The target is ABC-three component system middle component 6 from Actinomycetes, or possibly one domain of it. Its binding site is mostly helical.

Target sequence: MRLMLLPTEEIDADQALLSVGATLISLLEAPATVSDLWERFRQHTRRTGCHARVTFDWFALALSMLFTLQVVRWNDDQELERCHAPA

Starting binder, a 64-residue miniprotein: SFKEELKEEFKEELRKAGLSEEEVESYGEGIEEAIDILKLAGMSEEEIRQAVAIMLRFAIALHQ

Predicted structure:
Amino acid sequence: MRLMLLPTEEIDADQALLSVGATLISLLEAPATVSDLWERFRQHTRRTGCHARVTFDWFALALSMLFTLQVVRWNDDQELERCHAPA
Amino acid sequence: SFKEELKEEFKEELRKAGLSEEEVESYGEGIEEAIDILKLAGMSEEEIRQAVAIMLRFAIALHQ
């Protein structure tokens, strides 16, 4: 499988993805729709300079990683929220 | 269907890596939602396959 979505090298890409994912988790102290989370993320990058080149495709990939790892879920209002149960 | 086939491939790879059936089922639920997100983002089936391969590496790394 080719990695069209990754920046340069497999290891660098994995670290970048984890970093974006960690930032998204920090931005979910309150639940958010996908659009709300994307806007919070863009505001975060403008404020901090971190992740300045993260495209929406990378954001979506990081969000999908968080679902895969069971660290986010959908709530009853179709908002994203952090999972607090597991390990 | 594409999603169901890809989910089952993902789960089978987790079994090969030695994860328990409980872990496999949990990650399977996660990957199903992940694929839905990637579809909503407009990714092609090929791009989604590549993303799932990355997710597989992460899931395995957490248990190896």

On the target, S64 and T68 sit among nonpolar side chains, including L17, L18, L61, L63, M65, F67, L69 and W74. The site also offers Q70 and the acidic E10, D14 and D57. The binder meets it mainly with helices 2 and 3.

All structures here are computed, so every effect on binding is a prediction, not a measurement. Each variant is made from and compared with the template, the best design so far. Mutated positions always belong to the binder.

How does binding shift, if at all, with E to S at position 47 and M to L at position 55?

Prediction: It shifts sharply downward, and no reliable complex emerges. In helix 3, E47 has no stable target contact, while M55 rests against target L61, M65 and T68. Shorter, branched leucine may fit that surface poorly, though the two mutations are not tested separately.

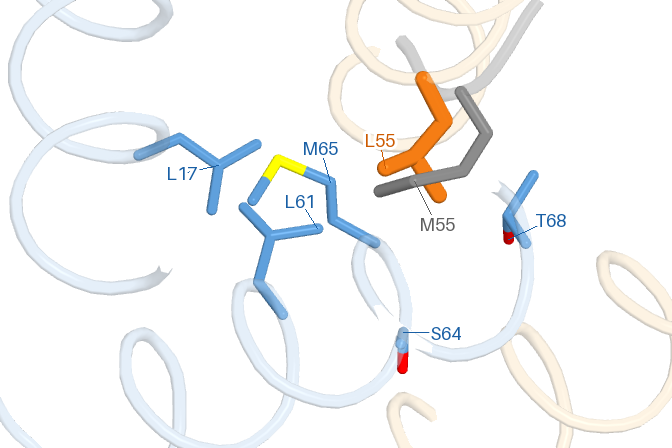
M to L at position 55 near target L61, M65 and T68, with the old side chain gray, the new one orange and target residues blue. Only one of the repeated predictions is pictured each time, with dashes for its possible hydrogen bonds; a bond that most other predictions lack is treated as absent in the text.

Is the variant with A to F at position 34 and E to S at position 47 a stronger or weaker binder than the template?

Prediction: Much weaker, with no dependable placement on the target. A34 in helix 2 lies against target S64. A phenyl ring in place of its methyl group may hold the helix away from the site.

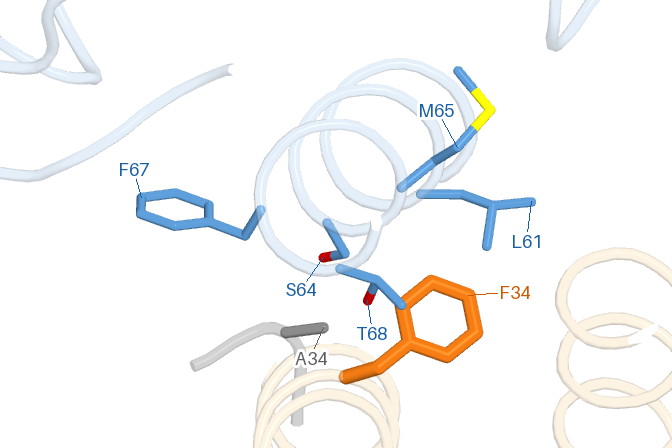
A to F at position 34 near target S64, F67 and T68.

Are S to M at position 26 and F to H at position 58 favourable or unfavourable for binding?

Prediction: Unfavourable. In helix 2, S26 hydrogen-bonds to target Q70, and M26 lies against the same residue with a backbone hydrogen bond. In helix 3, F58 contacts target D14, L17, L18 and M65, but H58 loses L17. The smaller, more polar ring probably suits this largely hydrophobic patch less well, although either mutation could contribute.

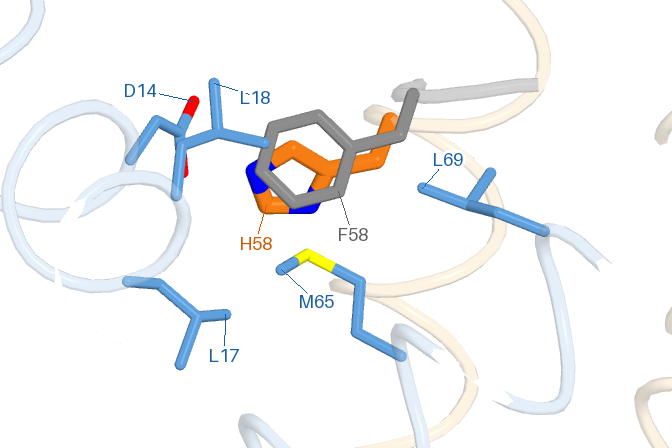
F to H at position 58 near target D14, L17, L18 and M65.

Which way does binding move with F to N at position 10, I to L at position 37 and R to G at position 49?

Prediction: Far downward, leaving the bound arrangement uncertain. I37 in helix 2 nestles against target L63, F67 and W74, where leucine's different branching may matter. F10 in helix 1 only grazes target T68, and R49 in helix 3 has no regular partner, but asparagine and glycine could both destabilize their helices.

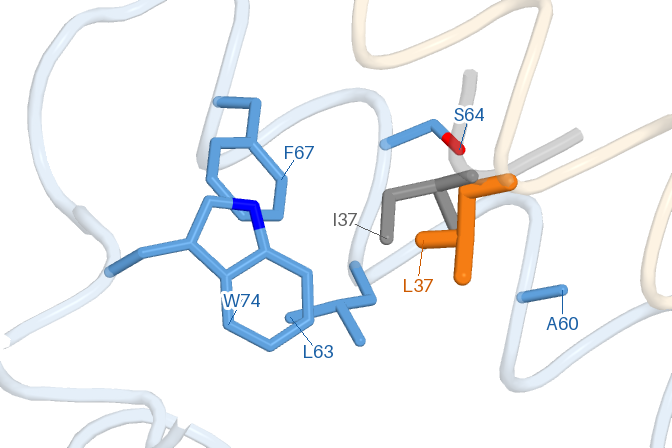
I to L at position 37 near target L63, F67 and W74.

Do G to Y at position 30 and A to S at position 34 make a stronger or weaker binder?

Prediction: A much weaker one, which cannot be placed with confidence. G30 in helix 2 skims target F67, T68 and Q70, one turn from where A34 meets target S64. Tyrosine may crowd this close approach, and serine adds a little bulk and polarity.

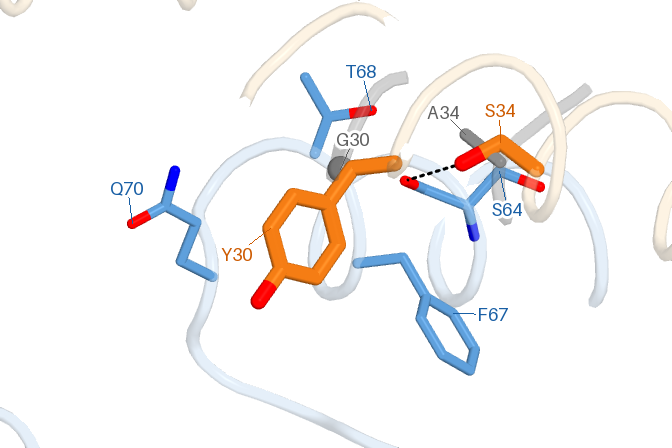
G to Y at position 30 and A to S at position 34 near target S64, F67, T68 and Q70.

Do S to H at position 26 and G to A at position 30 favour or disfavour binding?

Prediction: They strongly disfavour it, and the new contacts cannot be assigned. Histidine may disrupt the hydrogen bond from S26 to target Q70. Alternatively, even a methyl group at position 30 may be too much beside target F67 and T68.

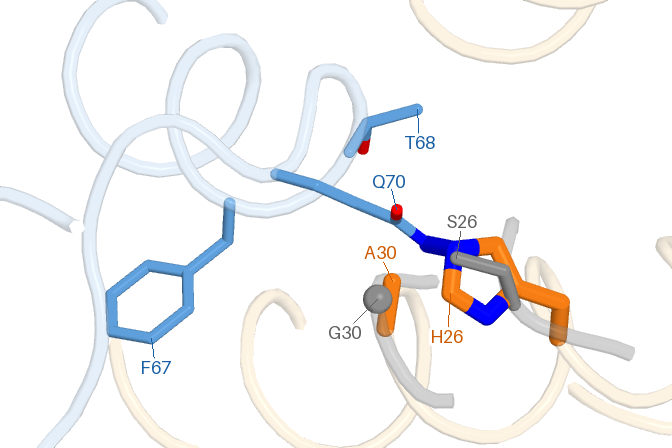
S to H at position 26 and G to A at position 30 near target F67, T68 and Q70.

How does binding respond to I to T at position 31, L to T at position 38 and F to N at position 58?

Prediction: It falls steeply, with no convincing complex. In the template, I31 and L38 of helix 2 cover target T68 and S64 respectively, and F58 covers the patch around target L17 and M65. Smaller, polar replacements probably bury much less hydrophobic surface.

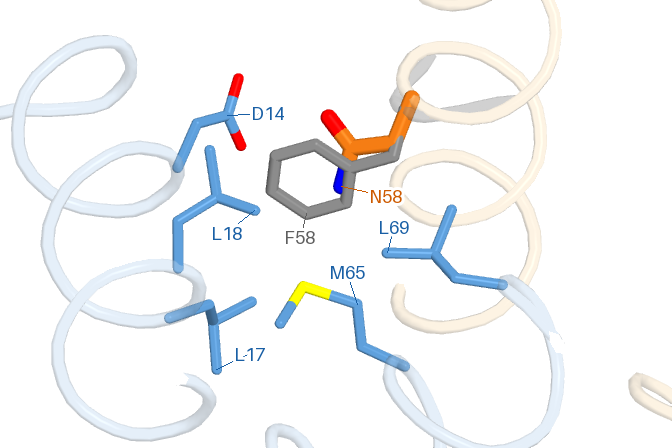
F to N at position 58 near target D14, L17, L18 and M65.

Is binding stronger or weaker with A to G at position 34, E to S at position 47 and F to M at position 58?

Prediction: Much stronger, and this variant becomes the template. Where A34 simply rests on target S64, G34 makes a backbone hydrogen bond to it, and binder M55 now reaches S64 too. Removing the methyl group plausibly lets the helices settle closer. S47 brushes target L3, while flexible, nonpolar M58 keeps target D14, L17 and M65 but loses L18. All three mutations carry forward, and none can claim the gain alone.

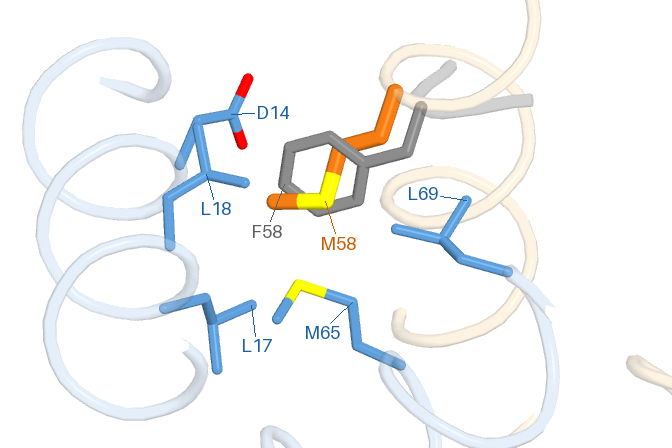
F to M at position 58 near target D14, L17, L18 and M65.

Is the pairing of I to K at position 37 and E to D at position 46 favourable or unfavourable?

Prediction: Highly unfavourable, with no trustworthy bound structure. Lysine would bring a charge to the hydrophobic cluster that I37 covers, target L63, F67 and W74. E46 has no lasting target contact, though aspartate could weaken helix 3.

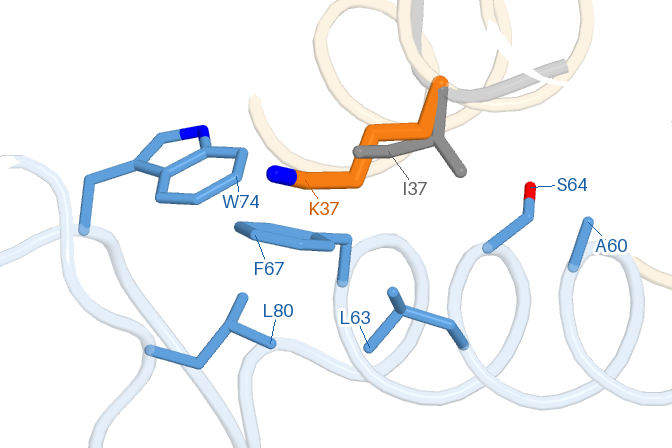
I to K at position 37, overlaid on the template's pose, near target L63, F67 and W74.

What happens to binding with A to E at position 41 and M to R at position 58?

Prediction: It drops sharply, and the binder finds no well-defined position. A41 in helix 2 lightly touches target F56 and A60, and M58 lies against target D14, L17 and M65. Both mutations put charge beside nonpolar groups, a likely cost that nearby target D14 apparently cannot offset.

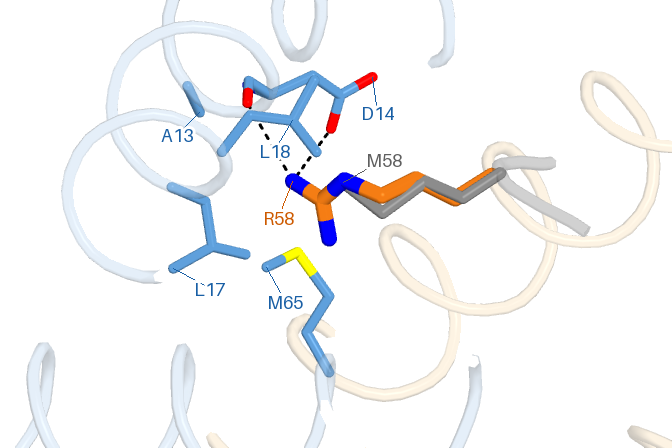
M to R at position 58 near target D14, L17, L18 and M65.

Is the variant with G to Y at position 34, Q to F at position 50 and R to H at position 57 stronger or weaker than the template?

Prediction: Far weaker, without a credible docking. Tyrosine probably obstructs the backbone's approach to target S64 at position 34. In helix 3, R57 forms salt bridges with target E10 and D14, which shorter, mostly neutral histidine is unlikely to preserve. Q50 contacts target L3, and phenylalanine's effect there is unresolved.

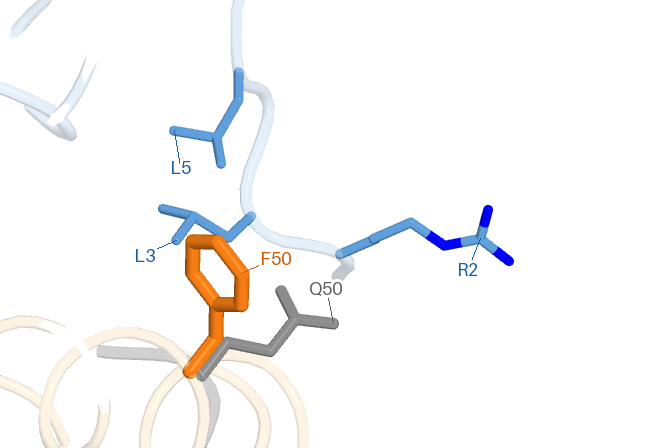
Q to F at position 50, overlaid on the template's pose, near target R2, L3 and L5.

Are L to Q at position 38 and Q to E at position 50 favourable or unfavourable for binding?

Prediction: Very unfavourable. L38 spans target A60, L61 and S64, whereas Q38 keeps only S64 and hydrogen-bonds to it. At position 50, contact with target L3 becomes marginal. The new hydrogen bond seems too little to repay the lost packing.

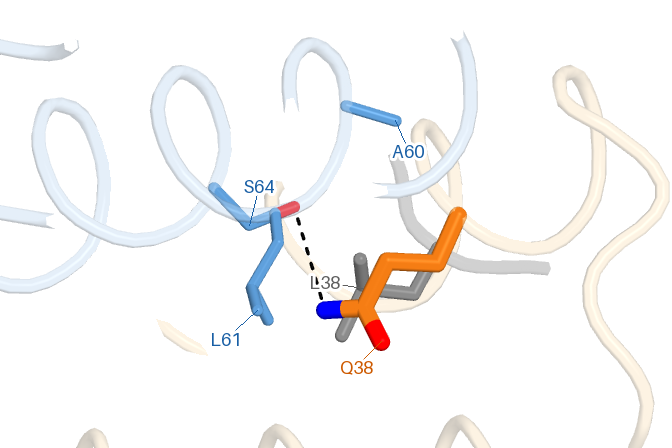
L to Q at position 38 near target A60, L61 and S64.

How does binding shift with M to L at position 58, A to F at position 59 and L to A at position 62?

Prediction: Strongly downward, and the interface is too uncertain to read. In the template, M58 meets target D14, L17 and M65, L62 meets target L69, and A59 has no consistent partner. Redistributing bulk at this end of helix 3 may spoil the fit even though every replacement is hydrophobic.

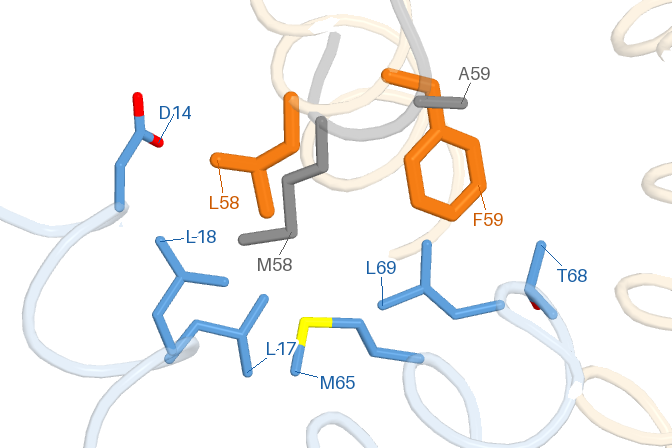
M to L at position 58 and A to F at position 59 near target L17, M65, T68 and L69.

Do L to M at position 40 and A to V at position 59 give a stronger or weaker binder?

Prediction: Stronger, and both mutations join the template. Position 40 in helix 2 makes no persistent target contact before or after. V59 just reaches target T68 and L69, which A59 does not. Valine may fill a small gap, but such light contacts do not fully explain the gain.

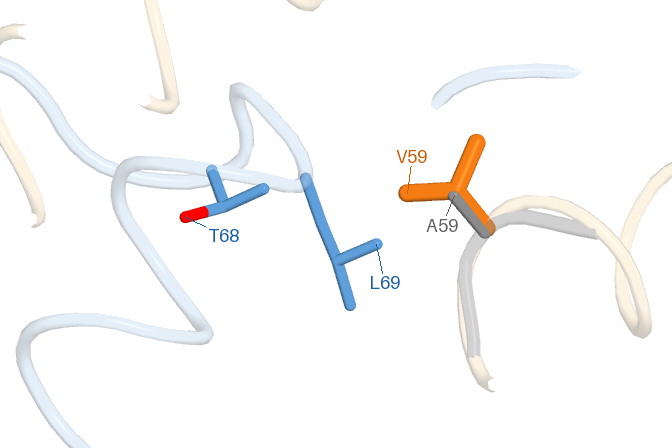
A to V at position 59 near target T68 and L69.

Do S to D at position 26, Y to M at position 27 and S to F at position 47 favour or disfavour binding?

Prediction: They disfavour it. D26 gives up the hydrogen bonds from S26 to target Q70. Its neighbour M27 trades the contact between Y27 and target L69 for glancing ones with T68 and Q70. S47 grazes target R2 and M4, whereas F47 leans on target D57. Elsewhere, binder L38 loses target L61 and binder M55 loses target S64, suggesting that the binder sits less snugly.

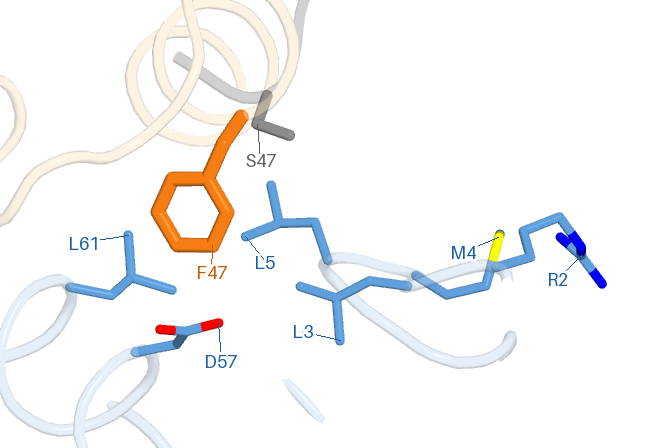
S to F at position 47 near target R2, M4 and D57.

Which way does binding move with A to K at position 51 and L to E at position 62?

Prediction: Downward. In helix 3, K51 makes fuller contact with target L61 than A51 does, but E62 loses the light touch of L62 on target L69. Binder L38 also parts from target A60, and binder M55 from target T68. The long lysine or the added charges may disturb the surrounding packing.

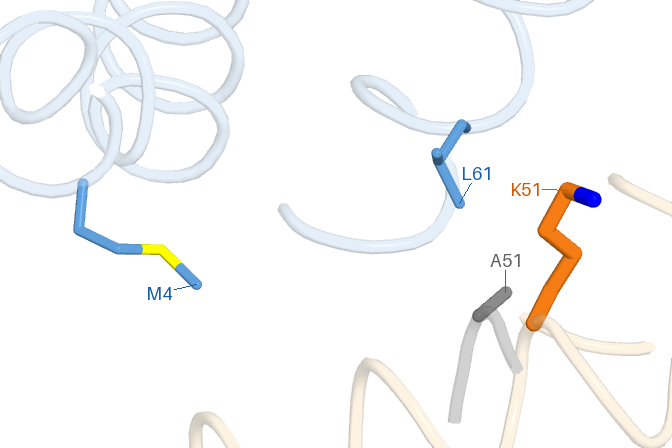
A to K at position 51 near target M4 and L61.

The best design overall carries A to G at position 34, L to M at position 40, E to S at position 47, F to M at position 58 and A to V at position 59. It is predicted to bind much better than the starting design, and its interface is modelled with confidence.

Final sequence: SFKEELKEEFKEELRKAGLSEEEVESYGEGIEEGIDILKMAGMSEESIRQAVAIMLRMVIALHQ

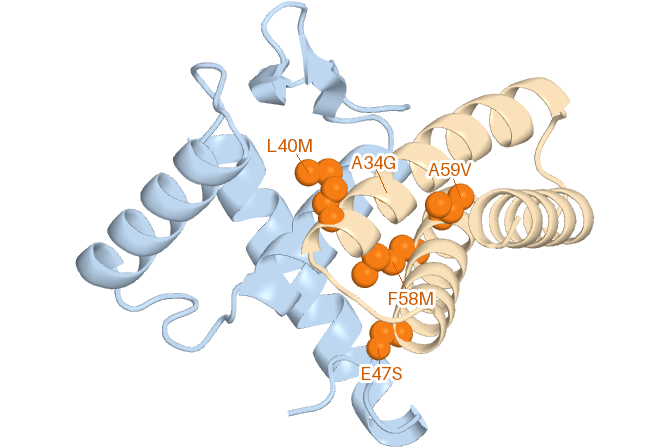
The final complex, with the target pale blue, the binder pale orange and side chains that differ from the start as orange spheres.

Against this target, the predictions favour a close-fitting helix 2 with minimal bulk at positions 30 and 34, where G34 offers its backbone to target S64. Hydrophobic side chains surround that approach: I31 on target T68, I37 on target L63, F67 and W74, and L38 on target A60, L61 and S64. In helix 3 they favour flexible, nonpolar M55 and M58 around target M65, with a modest side chain such as valine at position 59.

Polar contacts complete the modelled interface: S26 to target Q70, E33 to target W74, and positively charged R57 to target E10 and D14. The predictions argue against large rings at positions 30 and 34, and against polar or charged replacements at positions 31, 37, 38, 58 and 62. Because every variant combines mutations, these preferences for individual positions remain inferences.